Substitutions in a nanobody against a TFIIB-type zinc ribbon protein

The target was a TFIIB-type zinc ribbon-containing protein from Spirochaetia, possibly a single domain of it. Its sequence: MSGGQNVKSVRIWRTLNVDEVKEQTMLIEDLYGFCGNCRAVGLNYLTDAACKECGTQFKYLASKLKDPAEIGKILNRIKKEGLSYQLIDRDHFERASAHDAVNKLFG

The binder was a 116-residue nanobody, which started as: QVQLQESGGGLVQAGGSLRLSCAASGNIGSIASMGWYRQAPGKEREFVAGIHSTRTRYADSVKGRFTISRDNAKNTVYLQMNSLKPEDTAVYYCAATLEGPFSRYWGQGTQVTVSS

Here is the predicted structure of the unmutated complex.
Amino acid sequence: MSGGQNVKSVRIWRTLNVDEVKEQTMLIEDLYGFCGNCRAVGLNYLTDAACKECGTQFKYLASKLKDPAEIGKILNRIKKEGLSYQLIDRDHFERASAHDAVNKLFG
Amino acid sequence: QVQLQESGGGLVQAGGSLRLSCAASGNIGSIASMGWYRQAPGKEREFVAGIHSTRTRYADSVKGRFTISRDNAKNTVYLQMNSLKPEDTAVYYCAATLEGPFSRYWGQGTQVTVSS
């Protein structure tokens, strides 16, 4: 009898450019987050489609996707507001971002 | 390698005021933003207030009652909490977000208890 919500953990890193994703991601903790481009805090992903400090347009939300209930909460909020963010596993995103920075430093 | 030390928590009656402090030390030149979060028992940690560059932001639940400010000479941020309510009872954490990798540092937290 569930509502039929698809709970998806989107791990899209293999198919996306690291720099593009970093510049268009909000890193969230529940409702609020910070800008992946400039580190501005207190952004609300339901109302702040763009960073109010640097102007980047957010396409991605990076969250700690620990369980399906938390994923479902985020997806339901997004759907209710008619928003189209893609969810990213924050731990994977942070590791990929660190790896890319090391490669650019030494490469 | 940023250390954050909170102080100023305690017990206060509803309607009262309290000021929290967070002193930053270590590699403070890498800090891009600082803020306050809180966590009540059985709840997720939630954003309270933050400062980035010269701009401040507040969660809706504290707007008009809480004020974040910064003393750059002391590398310290403050949270002035006025008109406190029992629902403000929580452990308050200072957080700093760094320029480089998406590293975030947290203090150990300070308890704020608002009695009715």

The target site combined strand residues (L27, Y32, F34, G42), a loop from C38 to V41, charged loop residues (E29, D30, K52, E53) and a helical surface from R90 to S97. Numbering runs sequentially along each chain rather than by an antibody scheme. All structures and binding changes here were computed, not measured. Each mutant was built from the running best and compared with it, beginning with the starting design.

1. H52N replaced a CDR2 histidine that hydrogen-bonded to the backbone of target C38 and lay against C38, R39 and A40. Against the target, H52N made for a worse predicted binder. The mutant could not be placed reliably, so its contacts were unknown. Asparagine may have been too small to cover the loop as the ring did.

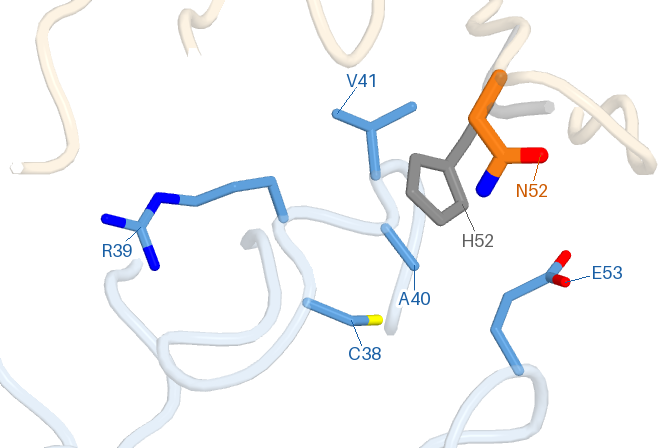
H52N overlaid on the earlier design's pose, with the old side chain gray, the new one orange and target C38, R39, A40, V41 and E53 blue. Here and below, any dashes link polar atoms that lie close in one sampled model; the description keeps to bonds found in a majority of the models.

2. L98Q changed a CDR3 leucine whose backbone hydrogen-bonded to target R39. For this mutant, the predicted affinity held roughly steady, and the running best stayed. Glutamine made the same bond, as one would expect of a main-chain contact.

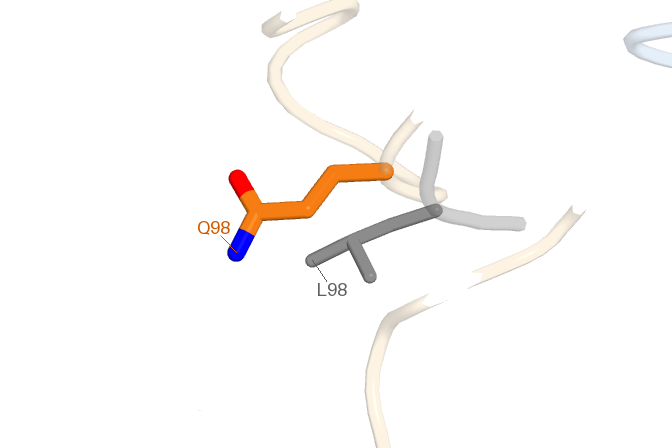
L98Q, with no target residue near enough to draw.

3. S103R replaced a CDR3 serine that had no consistent contact with the target. The predicted outcome was a gain of affinity, and this became the running best. Arginine only grazed target F34 and R90, while binder T97 gained a bond to the R39 backbone and binder F47 left target V41. Longer reach may have helped, though such light contacts explained little.

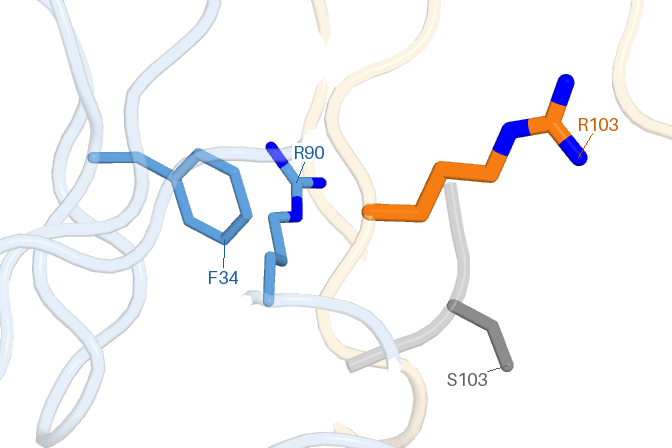
S103R beside target F34 and R90.

4. S33T altered a CDR1 serine that hydrogen-bonded to the backbone of target R39 and rested against V41. If this substitution were made, binding would probably be severely compromised. No trustworthy pose emerged. Threonine keeps the hydroxyl but adds a methyl group, which suggested that there was little spare room against the loop.

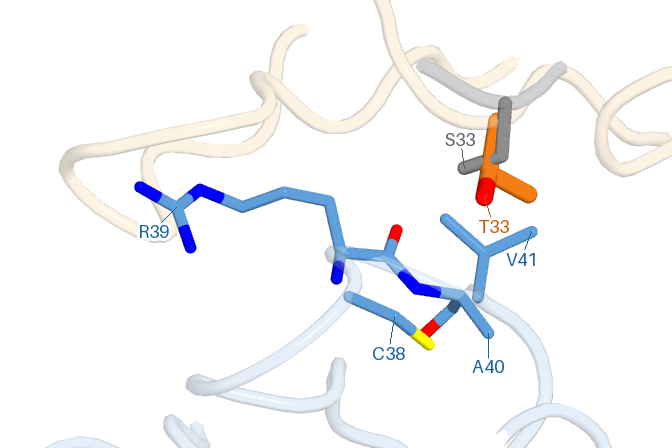
S33T overlaid on the earlier design's pose, with target C38, R39, A40 and V41.

5. S53R changed a CDR2 serine that made no lasting target contact. The sequence containing it was predicted to bind more tightly, so S103R + S53R became the running best. Arginine merely brushed target C38, and binder F102 lost contact with target S97. Attraction to nearby target E53 was a possible reason, although the new residue formed no salt bridge.

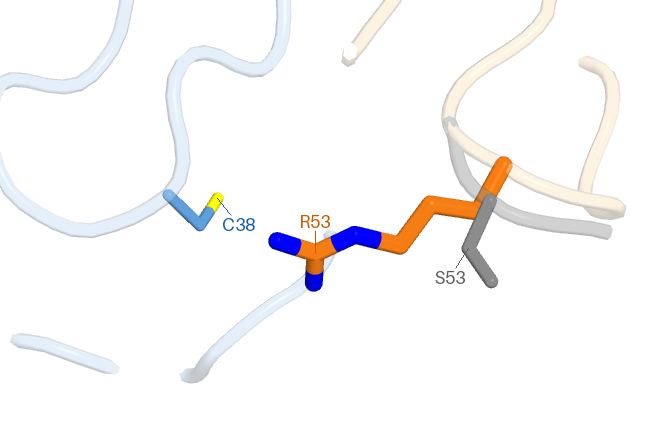
S53R beside target C38.

6. H52N came up again, with the histidine now bonded to the target C38 backbone and touching C38, A40 and E53. It made for a much worse predicted binder. Asparagine hydrogen-bonded to target E53 but lost the backbone bond and the packing. Both results at this position suggested that a small amide could not stand in for the ring.

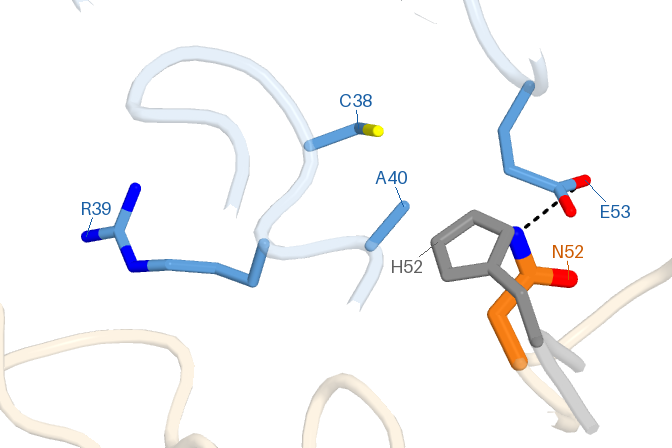
H52N with target C38, R39, A40 and E53.

7. S33H put a ring in place of the serine that bonded to the target R39 backbone and touched V41. The predicted affinity declined. The new histidine bonded to the target C38 backbone and contacted R39, A40, V41 and E53, but binder H52 lost its hold on C38 and A40. The larger residue apparently displaced its neighbor, again pointing to limited room.

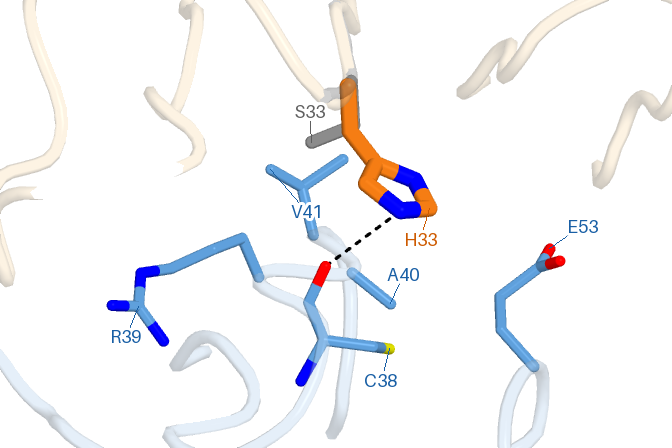
S33H with target C38, R39, A40, V41 and E53.

8. R104D reversed the charge of a CDR3 arginine that formed a salt bridge with target E29, bonded to the Y32 backbone and lay against F34. The predicted outcome was a large loss of affinity. Aspartate paired with target R90 but sat close to the like-charged E29, and binder Y37 lost its contacts with target Y32 and G42. The new salt bridge probably could not offset the repulsion and the lost interactions.

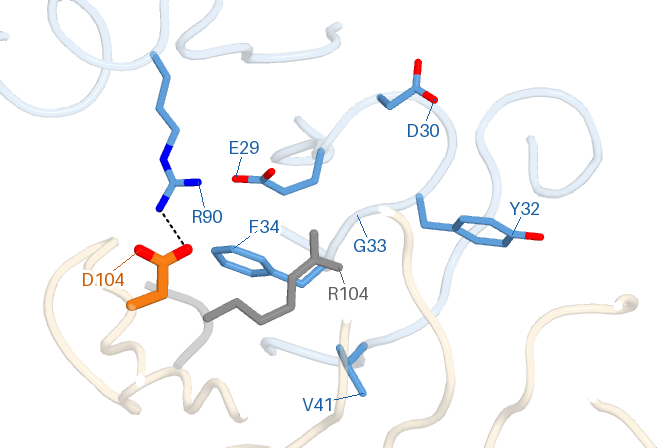
R104D with target E29, D30, Y32, G33, F34, V41 and R90.

9. R103N replaced the introduced arginine that lightly touched target F34 and R90. With this substitution, binding would probably be badly weakened. Asparagine kept no regular contact, and binder Y37 and E46 both lost touch with target Y32. Arginine had now outperformed two short, neutral residues, suggesting that its length, its charge or both mattered.

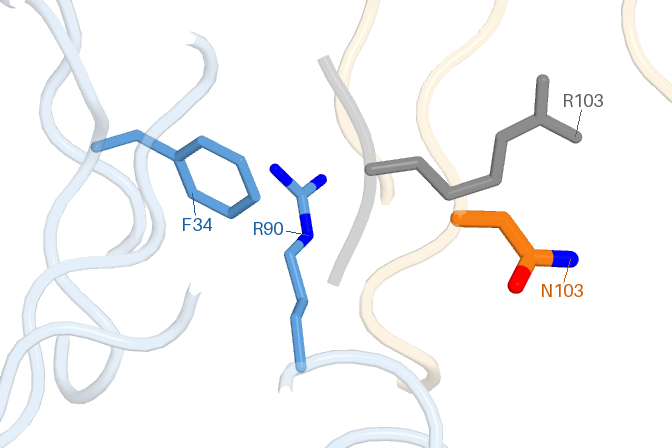
R103N beside target F34 and R90.

10. L98R changed the CDR3 leucine, which by now only skimmed target R39. This sequence was predicted to bind with about the same tightness and was not carried forward. The backbone at 98 gained a bond to R39 while that of binder E99 lost one, which looked like an even exchange.

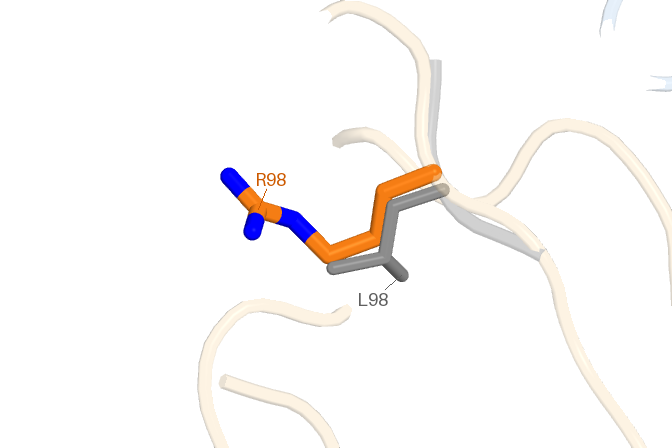
L98R, with no target residue close enough to show.

11. P101G replaced a CDR3 proline whose backbone hydrogen-bonded to target R39. It made for a better predicted binder, and S103R + S53R + P101G became the running best. Glycine kept the bond. Binder H52 gained contact with target R39 and a hydrogen bond to E53, and binder F102 reached target E94. In exchange, binder Y37 left target Y32 and G42, and binder R57 lost its salt bridge to E53. A more flexible CDR3 may have let the interface settle differently.

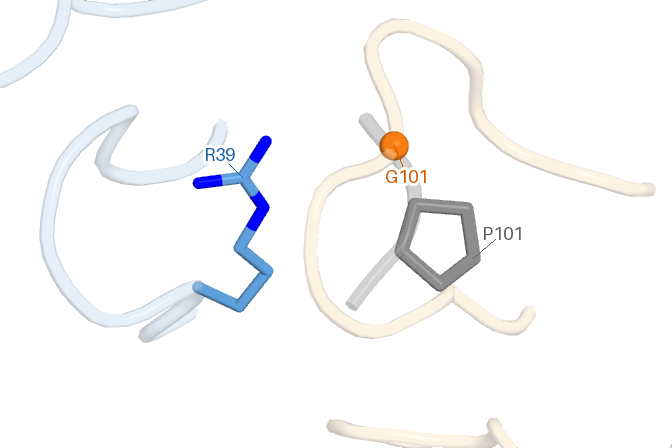
P101G beside target R39.

12. R53K exchanged the CDR2 arginine that brushed target C38 for another positive residue. The predicted affinity was essentially level, and arginine stayed. Lysine had no persistent target contact, which fitted the idea that charge mattered here more than a specific interaction.

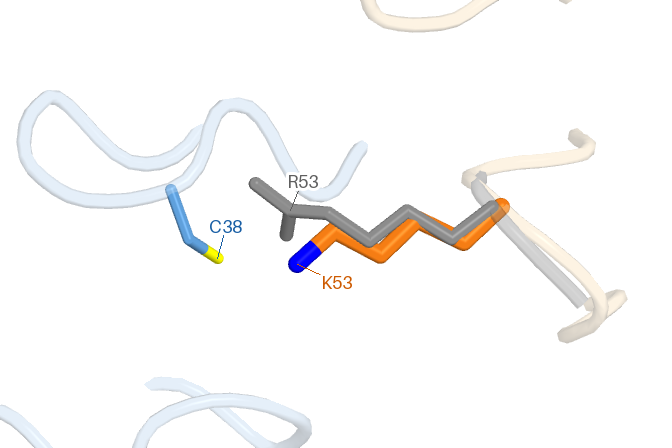
R53K beside target C38.

13. R53F put an aromatic ring in place of that same arginine at the edge of target C38. The predicted outcome was a loss of affinity. Phenylalanine only grazed target E53, while binder E44 lost a salt bridge to target R77 and binder R57 lost a bond to the G42 backbone. With serine and phenylalanine both behind arginine, and lysine level with it, positive charge was the simplest explanation.

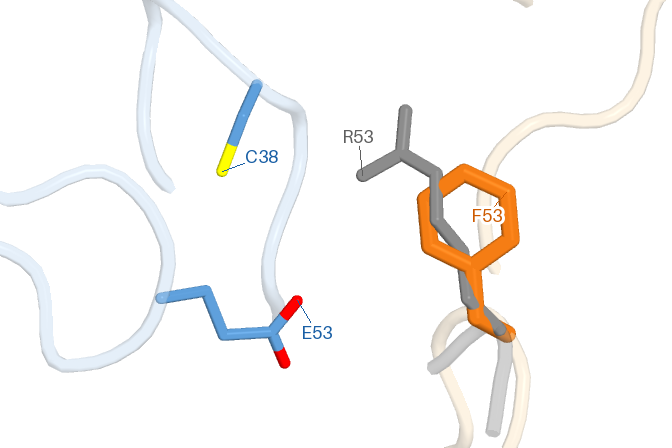
R53F with target C38 and E53.

14. L98F enlarged the CDR3 leucine that lightly contacted target R39. If it were made, binding would probably be compromised. Phenylalanine touched R39 just as lightly. Binder Y37 regained its contacts, but binder H52 lost its R39 contact and E53 bond, and binder F102 left target L27. Since glutamine and arginine had been tolerated, the rigid ring may have disturbed the loop's shape.

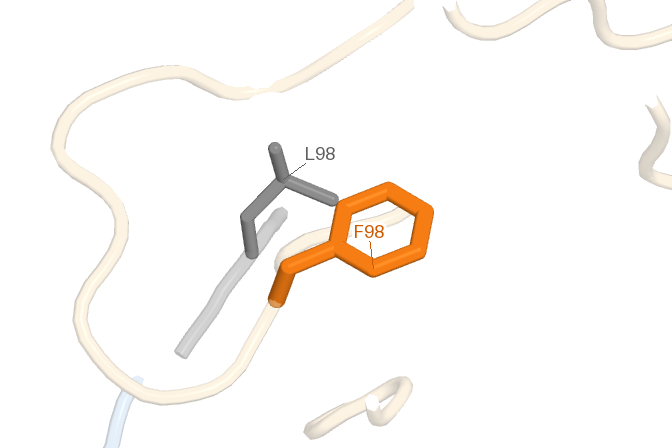
L98F, with no target residue within drawing range.

15. G100D added an acidic side chain to a CDR3 glycine that just reached target R39. This sequence was predicted to bind more loosely. Despite its opposite charge, aspartate formed no salt bridge with R39, and binder E44 and R57 lost their bonds to target R77 and G42. The loop may have needed glycine's backbone freedom, though the local contacts did not settle this.

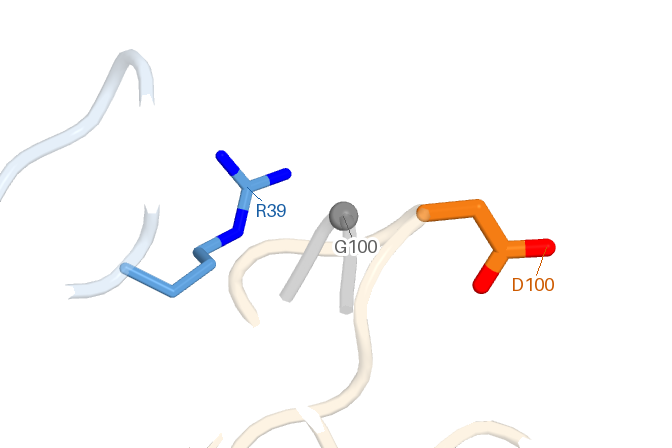
G100D beside target R39.

16. S33H was tested on the newer background, where the serine still bonded to the target R39 backbone and touched V41. It made for a far worse predicted binder. Histidine kept both interactions and reached target F34, but binder T97 lost F34 and binder E44 lost its salt bridge to R77. Once more, a larger residue at 33 seemed to gain contacts at a neighbor's expense.

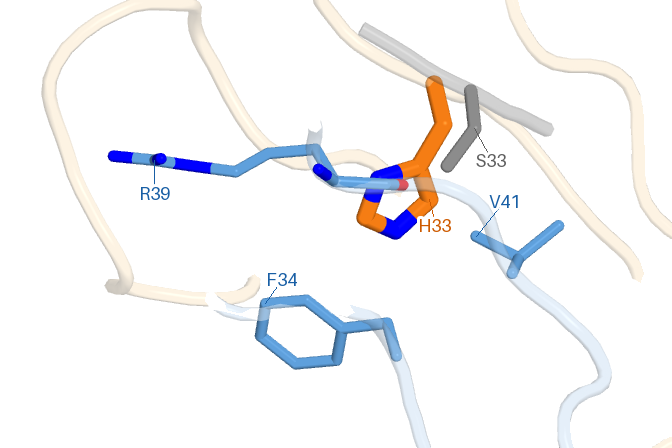
S33H with target F34, R39 and V41.

17. R57L replaced a CDR2 arginine that hydrogen-bonded to the backbone of target G42 while sitting near the like-charged K52. The predicted affinity declined sharply. Leucine lay against target Y32 and G42, but its side chain could not donate a hydrogen bond. Binder E44 also lost target R77, and binder R103 left R90. The polar contact was probably worth more than relief from the repulsion.

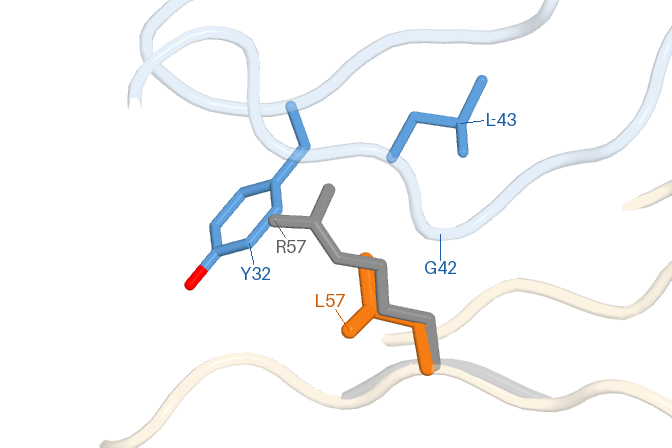
R57L with the old binder overlaid on the new pose, showing target Y32, G42 and L43.

The best design overall was S103R + S53R + P101G, with a confidently modelled interface and much stronger predicted binding than the start. Its sequence: QVQLQESGGGLVQAGGSLRLSCAASGNIGSIASMGWYRQAPGKEREFVAGIHRTRTRYADSVKGRFTISRDNAKNTVYLQMNSLKPEDTAVYYCAATLEGGFRRYWGQGTQVTVSS

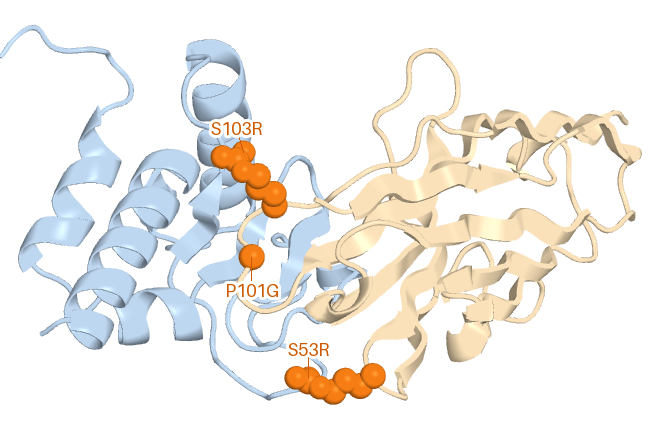
The whole final complex, with the target pale blue, the binder pale orange and side chains that differ from the start as orange spheres.

The predictions favored a close fit to the target's C38 to V41 loop, largely through backbone hydrogen bonds. That meant a small serine at binder position 33 and histidine at 52, with glycines at 100 and 101 in the CDR3 stretch beside target R39. Binder F47 covered target Y32 and G42, and binder F102 covered L27 and the helix around F93, though neither was substituted.

Around that core, the predictions favored long, positive side chains on the binder. In the final model, R103 formed salt bridges with target D91 and E94 despite lying near R90, while R57 and R104 bonded to the backbones of target G42 and Y32. Arginine or lysine suited binder position 53, and 98 accepted leucine, glutamine or arginine. The substitutions to avoid, by these predictions, were anything larger at 33, asparagine at 52, a short neutral residue at 103, phenylalanine at 53 or 98, leucine at 57 and aspartate at 100 or 104.